Fitting a nanobody to an acidic patch

A glutamate juts from a strand of bacterial 1-deoxy-D-xylulose-5-phosphate synthase, its negative charge met by lysines on a 115-residue nanobody. That enzyme is our target, and the nanobody is our starting binder. Every structure and binding effect here is computed, not measured.

Target sequence: MKYNVMYIEEKSGVAALEANIGQVFFSKSGKTLEYKGRKFKSLKGSGFKANYFDTETGEHYWFSNCRKDGNDGLYRTKVFVDEEVRREYWGDIRKMPERIEQAHFISTGKHKPNGQEIKSKRTNV

Starting binder: QLQLVESGGGLVQAGGSMRLSCAASRNVDFRYMGWHRQAPGKQRELVAKIKNGITYYADSVKGRFTISRDNTKNTVYLQMNSLKVEDTAVYYCAALVRATFRIYWGQGTQVTVSS

Here is the predicted structure of the unmutated complex.
């Protein structure tokens, strides 16, 4: 089964942001994806800083490929690295093999505290 | 095994108040707990949720409904004030388990607001 290791963030607009690095399975068209047995459908560009919604709850989510620097969110975020992708994430994506058992970390985010933004590449999902 | 037990609901006149409760049958670490509703002929919609002490409300209920959570009892409440006929719906408790990302739903409780 093909999958991507991805950054996953619920976009509920709260100050204490949390996210996951997880195993995401895409449908052939890429308009539907699955994470931890839950199904998500594309917002087709209509979401505010979100690209998918949970088909059961309607909650908006942001799914993206993982950055090598780990700053996937806009702001400071506690990121949980799901066990099934932990070795791949740290070893292959972050190039930090000494951390392959690390279950979480704090991302500083793309939007630096002093107002600078880290430019990010557009990624295909 | 894990069950969400809802209580409250029933018939109320417009302008009245009602309190819903939802208790989890086991002590589980939930990422969030919340309330959704489904009116006849409508899609289920989020009404309110609480996550890490921070609350969210749908625009249609903001200022009238209050969600709160007793973490020691794994219980979430929805205080509904200034009820309108359009608040008539089946209200469902929802809770999302942090570790598994699995969501649980209550059986639903009918709230009927008469004019």
């Amino acid at each position: 089964m093909k999958y991507n290791v991805m950054y996953i963030e619920e976009k509920s607009g709260v100050a204490a942001l949390e996210a996951n690095i997880g195993q995401v399975f895409f449908s052939k068209s890429g308009k539907t994806l699955e994470y931890k047995g839950r199904k998500f459908k594309s917002l087709k560009g209509s979401g505010f800083k979100a690209n998918y919604f949970d088909t059961e709850t309607g909650e908006h989510y942001w799914f993206s490929n993982c950055r090598k620097d780990g700053n996937d969110g806009l702001y400071r975020t506690k990121v949980f690295v799901d066990e099934e992708v932990r070795r791949e994430y740290w070893g292959d994506i972050r190039k930090m093999p000494e951390r392959i058992e690390q279950a979480h970390f704090i991302s500083t985010g793309k939007h630096k505290p002093n107002g600078q933004e880290i430019k990010s590449k557009r990624t295909n999902v | 095994q894990l069950q969400l037990v809802e209580s409250g609901g029933g018939l109320v006149q417009a302008g009245g108040s009602m309190r819903l409760s939802c208790a989890a049958s086991r002590n589980v670490d939930f990422r969030y707990m919340g309330w959704h509703r489904q009116a006849p002929g409508k899609q289920r919609e989020l009404v309110a949720k609480i996550k890490n002490g921070i609350t969210y409300y749908a625009d249609s209920v903001k200022g009238r409904f209050t969600i709160s959570r007793d973490n020691t009892k794994n219980t979430v409440y929805l205080q509904m004030n200034s009820l309108k006929v359009e608040d008539t719906a089946v209200y469902y408790c929802a809770a999302l388990v942090r570790a598994t990302f699995r969501i649980y739903w209550g059986q639903g409780t009918q709230v009927t607001v008469s004019s």

Numbering runs sequentially along each chain, without an antibody scheme. The glutamate is target Glu10, which forms salt bridges with binder Lys49 and Lys51 in the CDR2 loop. Binder Arg31 (CDR1) and Arg98 (CDR3) pair with target Glu18, while binder Phe101 and Ile103 (CDR3) rest against target Arg38. Each candidate makes replacements in the running best, initially this starting binder.

Is p.Thr100Leu/p.Phe101Val worth making? Prediction: probably not; binding falls sharply.

Binder Thr100 only grazes target Lys36, but the Phe101 ring lies against target Tyr35, Lys36, Arg38 and Tyr61. The candidate has no reliable bound pose. Lost ring packing or the bulkier leucine could be responsible.

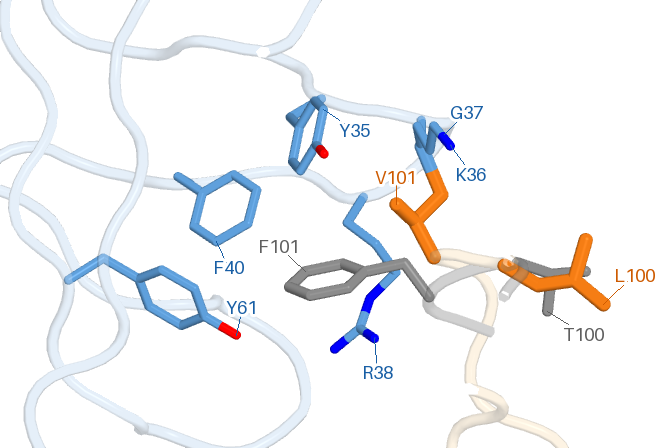
The p.Thr100Leu/p.Phe101Val replacements, old side chains gray and new ones orange, with target Tyr35, Lys36 and Arg38 in blue. Throughout, dashed lines are the polar contacts of just the one model drawn; some don't hold up in repeat predictions, and the text doesn't count them.

If p.Arg31Tyr/p.Tyr32Gln/p.Asn52His/p.Phe101Arg were the only difference from the running best, would binding stay the same? Prediction: no, it would drop steeply.

Binder Arg31 gives up the charge that pairs with target Glu18, and position 101 puts a positive charge where its ring met target Lys36 and Arg38. Either could hurt, though the candidate cannot be placed with confidence.

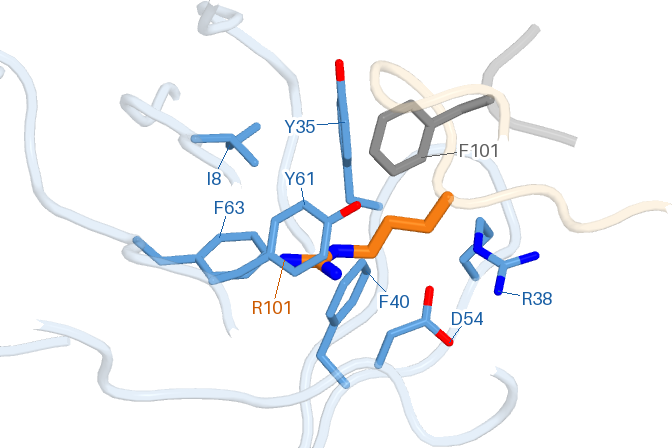
The p.Phe101Arg replacement, laid onto the earlier pose, near target Tyr35, Arg38 and Tyr61.

Does p.Arg31Lys/p.Tyr32Lys/p.Ile54Ala/p.Arg98Tyr sacrifice binding strength? Prediction: no, strength is roughly preserved.

The binder loses its salt bridges to target Glu18 and most of its packing on Ala15. However, binder Lys32 now pairs with target Glu10 and Glu59, which the tyrosine only brushed, and binder His36 meets target Thr57. Gains may offset losses, and the running best stays.

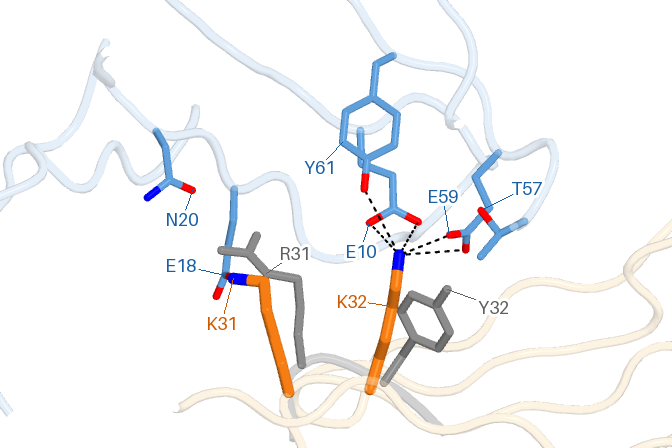
The p.Arg31Lys/p.Tyr32Lys replacements with target Glu10, Glu18, Asn20 and Glu59.

Does p.Phe101Glu make this binder stickier? Prediction: no, less sticky.

Target Lys36 and Arg38 might seem to invite an acid, yet no dependable pose emerges. Their long hydrocarbon stems, together with target Tyr35 and Tyr61, probably make a better bed for a nonpolar side chain.

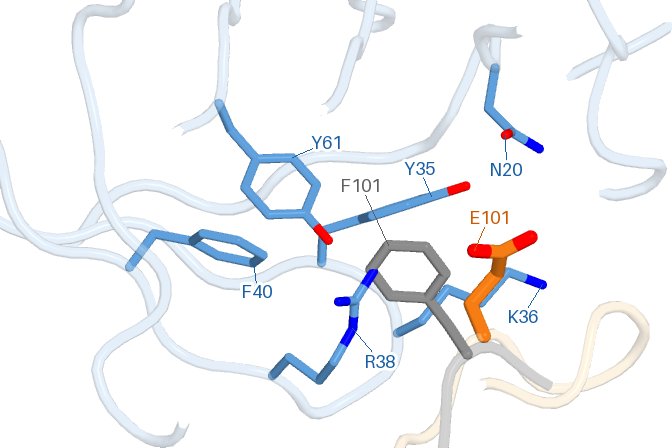
The p.Phe101Glu replacement among target Tyr35, Lys36, Arg38 and Tyr61.

Where does p.Lys49Glu stand against the running best for binding? Prediction: behind it.

Binder Lys49 bridges target Glu10 and Glu59. Reversing its charge would set an acid among acids, so repulsion is a likely cause, although the new arrangement is uncertain.

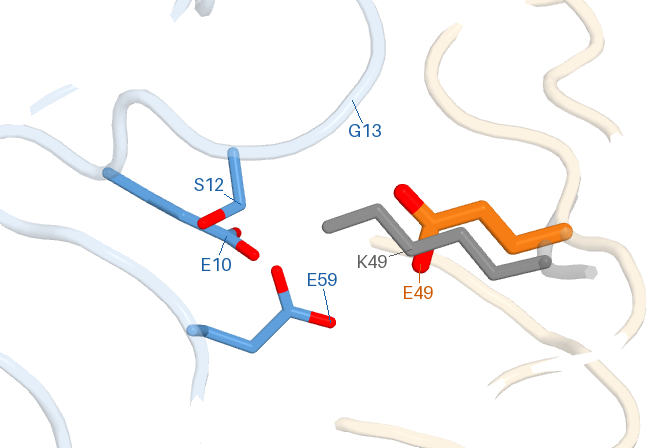
The p.Lys49Glu replacement beside target Glu10, Ser12 and Glu59.

Would p.Arg98Leu be worthwhile? Prediction: probably not; a large loss of binding is expected.

Leucine cannot reproduce the salt bridge from binder Arg98 to target Glu18. With nothing added to compensate, that loss may be why the candidate finds no convincing fit.

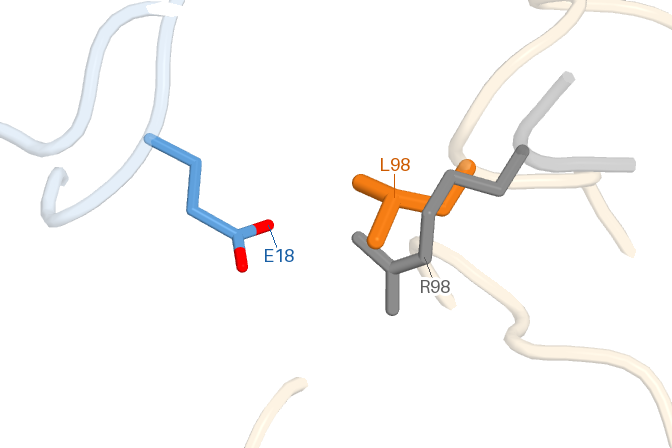
The p.Arg98Leu replacement with target Glu18.

With p.Arg98Lys as the only difference, would binding remain the same? Prediction: no, it would decrease.

Keeping the charge costs less than leucine does, but the pose is still unreliable. Arginine's longer reach and broad, hydrogen-bonding tip may suit target Glu18 better than lysine's amine.

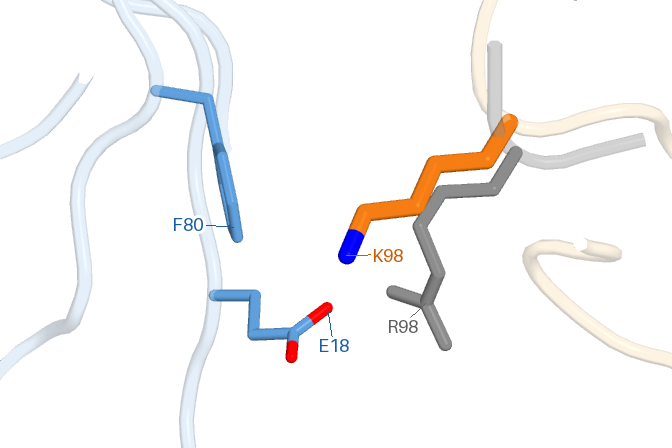
The p.Arg98Lys replacement near target Glu18 and Phe80.

Does p.Arg98His/p.Ile103Trp give up binding strength? Prediction: yes, a great deal.

Histidine is short and mostly neutral, a doubtful partner for target Glu18. Tryptophan may also crowd the spot where binder Ile103 meets target Arg38, Glu56 and Thr57. There is no trustworthy pose to separate these effects.

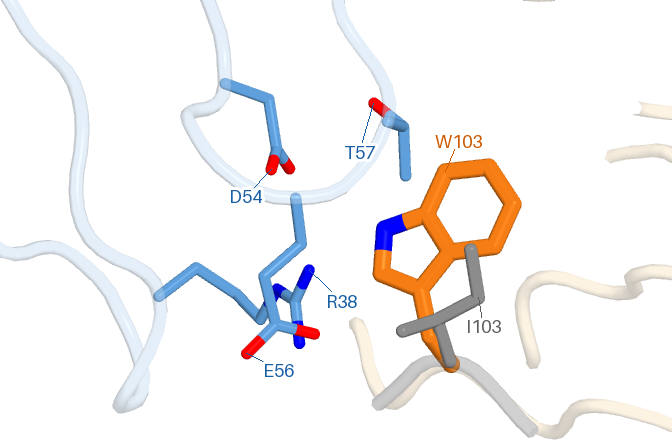
The p.Ile103Trp replacement beside target Arg38, Glu56 and Thr57.

Is the binder stickier with p.Lys51Arg/p.Asn52Gly/p.Ile54Leu/p.Ile103Leu? Prediction: no, about equally sticky.

Binder Arg51 keeps the bridge to target Glu10, and binder Leu103 keeps isoleucine's partners. Position 54 shifts from target Ala15 to Val14, position 52 loses a faint touch on target Glu18, and binder Lys49 gains a hydrogen bond to target Ser12. The chemistry changes little, and nothing is carried forward.

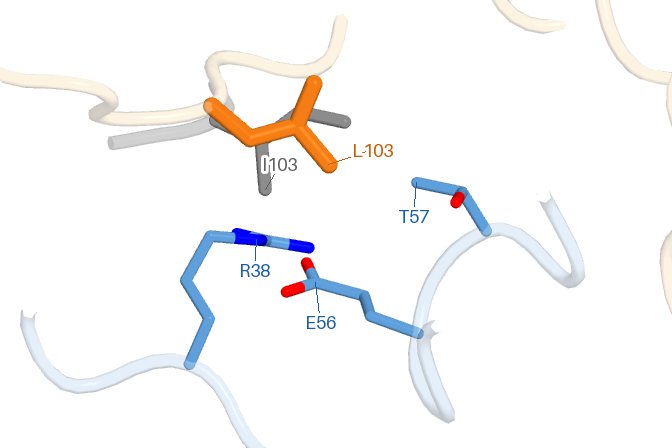
The p.Ile103Leu replacement with target Arg38, Glu56 and Thr57.

How does p.Arg31Ser/p.Lys49Tyr/p.Ala99Trp/p.Thr100Asp compare with the running best? Prediction: far behind in binding.

Binder Ala99 and Thr100 only skim target Lys36, whereas the replaced arginine and lysine between them engage target Glu18, Glu10 and Glu59. Removing those charges is a plausible cause, but the candidate's placement is unresolved.

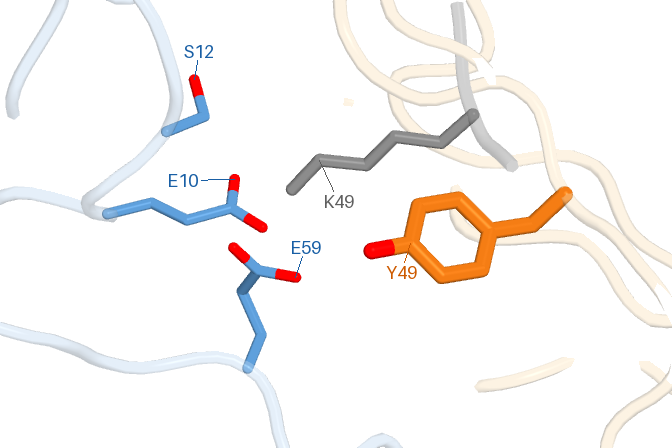
The p.Lys49Tyr replacement near target Glu10, Ser12 and Glu59.

Is p.Lys49Val/p.Arg98Asp/p.Phe101Met/p.Ile103Leu worth a try? Prediction: probably not; binding falls a long way.

Binder positions 101 and 103 stay nonpolar, but 49 loses its charge and 98 would present an acid to target Glu18. With no firm pose to inspect, suspicion falls mainly on the charge changes.

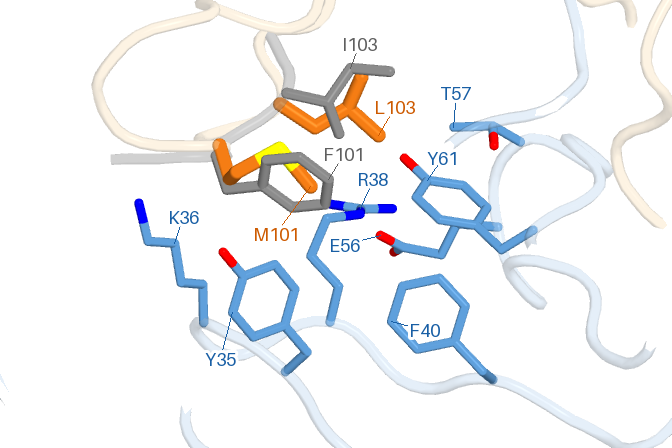
The p.Phe101Met/p.Ile103Leu replacements with target Tyr35, Arg38, Glu56 and Thr57.

Would binding be unchanged by p.Arg31Lys/p.Lys51Leu/p.Arg98Lys/p.Phe101Leu? Prediction: no, it would decrease greatly.

The arginines facing target Glu18 become lysines, a swap already unfavorable at binder position 98 alone. Binder Leu51 cannot pair with target Glu10, and position 101 loses its ring. These costs may add up, and no clear binding mode appears.

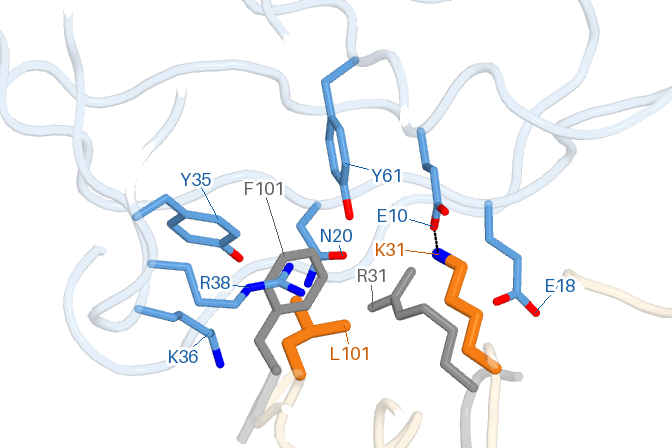
The p.Arg31Lys/p.Phe101Leu replacements with target Glu18, Asn20, Tyr35 and Arg38.

Does p.Arg31Asn/p.Lys49Asn cost binding strength? Prediction: yes, heavily.

Asparagine can hydrogen bond, but it is short and uncharged, and the candidate has no settled pose. Polarity alone seems a poor substitute for salt bridges to target Glu18, Glu10 and Glu59.

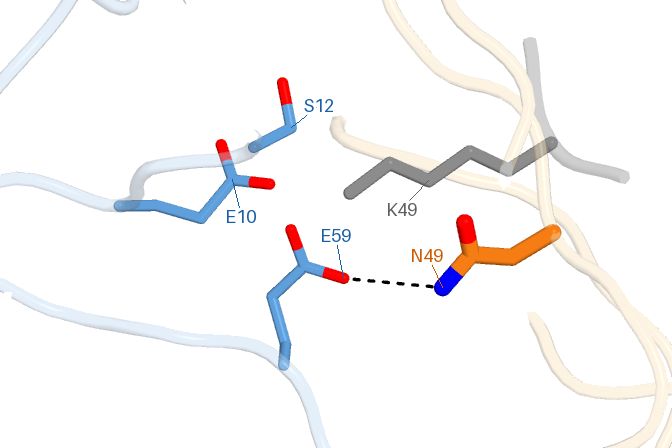
The p.Lys49Asn replacement beside target Glu10, Ser12 and Glu59.

Does p.Tyr32Trp/p.Ile54Leu make the binder stickier? Prediction: yes, stickier.

Binder Trp32 lies against target Thr57 and Glu59, which tyrosine scarcely reached. Binder Leu54 covers target Val14 as well as Ala15. Fuller packing with no charges removed probably explains the gain, and both replacements enter the running best.

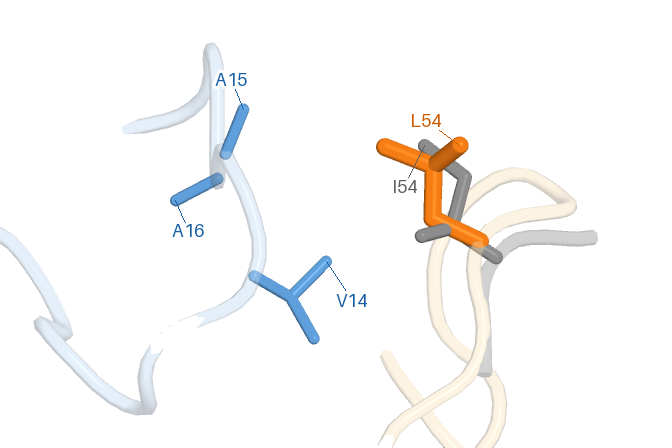
The p.Ile54Leu replacement with target Val14, Ala15 and Ala16.

Where does p.Lys51Arg/p.Tyr56Leu/p.Phe101Val/p.Ile103Leu stand against this running best? Prediction: ahead in binding.

Binder Arg51 retains target Glu10 and Ala16 and adds Val14. Binder Leu56 settles on target Gly13 and Val14, where tyrosine only grazed Ser12. Binder Val101 packs less widely than the ring but keeps target Lys36 and makes a backbone hydrogen bond to Arg38. Binder Leu103 extends from target Arg38 to Glu56 and Thr57. Elsewhere, binder Trp32 gains a hydrogen bond to target Glu10, while binder Asn52 loses one to target Glu18.

All four replacements are kept, with none credited alone. Valine at 101 also appears in the first candidate, so its surroundings seem to matter.

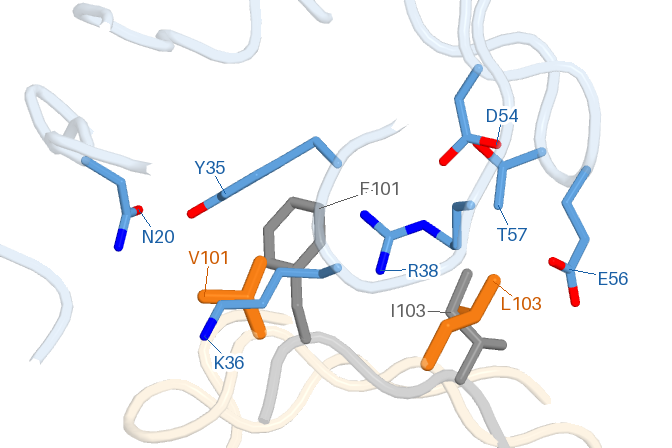
The p.Phe101Val/p.Ile103Leu replacements with target Lys36, Arg38, Glu56 and Thr57.

Is p.Thr55His worth making? Prediction: probably, yes; a gain in binding is expected.

Binder Thr55, in CDR2, hardly reaches target Val14, and histidine makes no lasting target contact. The contacts do not explain this gain, but the replacement joins the running best.

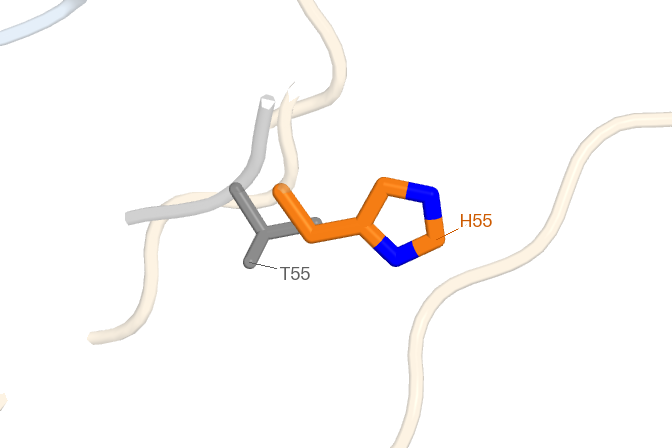
The p.Thr55His replacement, with no target residue close enough to draw.

If only p.Arg31Gln/p.Leu96Gln/p.Arg102Trp/p.Leu103Tyr differed, would binding stay the same? Prediction: no, it would fall sharply.

Binder Leu96 and Arg102 touch the target only lightly. Likelier causes are the lost salt bridge from binder Arg31 to target Glu18 and a bulky tyrosine against target Arg38, Glu56 and Thr57, though the pose is too uncertain to tell.

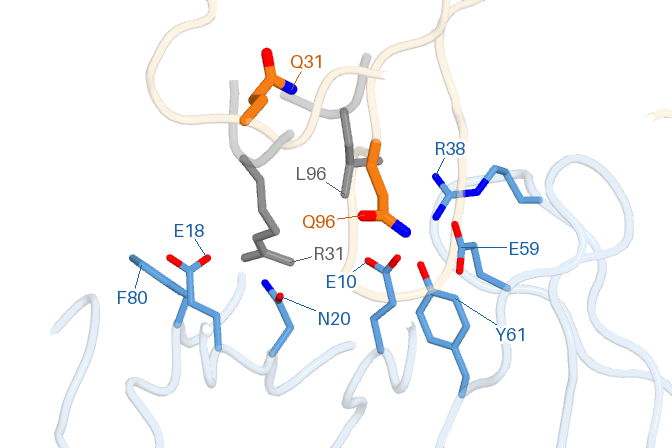
The p.Arg31Gln/p.Leu96Gln replacements, laid onto the earlier pose, near target Glu10, Glu18, Asn20 and Arg38.

The overall best carries p.Tyr32Trp/p.Lys51Arg/p.Ile54Leu/p.Thr55His/p.Tyr56Leu/p.Phe101Val/p.Ile103Leu. It is predicted to bind far better than the start, with moderate confidence in its modelled interface.

Final binder: QLQLVESGGGLVQAGGSMRLSCAASRNVDFRWMGWHRQAPGKQRELVAKIRNGLHLYADSVKGRFTISRDNTKNTVYLQMNSLKVEDTAVYYCAALVRATVRLYWGQGTQVTVSS

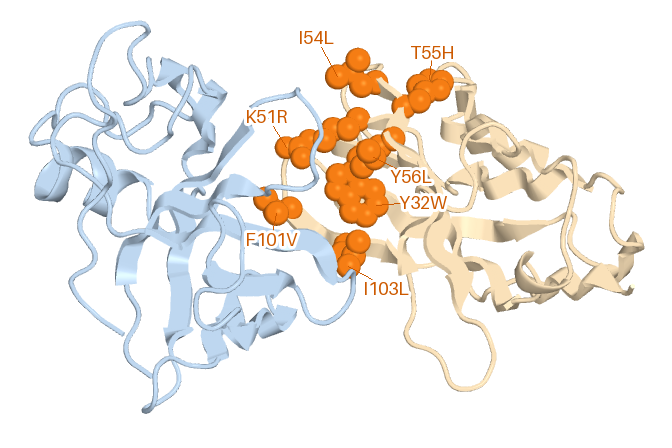
The final complex, target pale blue and binder pale orange, with side chains that differ from the start as orange spheres.

For this target, the predictions favor positive charges facing the glutamates: binder Arg31 and Arg98 at target Glu18, binder Lys49 between target Glu10 and Glu59, and arginine or lysine at binder position 51. Around them, they favor nonpolar packing, with binder Trp32 beside the acidic patch, binder Leu54 on target Val14 and Ala15, and binder Leu103 across target Arg38, Glu56 and Thr57. Binder position 101 suits phenylalanine or, in the final combination, valine. Histidine at 55 is favored for reasons unseen.

They argue against acids at binder positions 49 and 101 and, more tentatively, large aromatics at 103. Above all, they discourage giving up salt bridges: the only candidate that does so and holds level also gains new ones.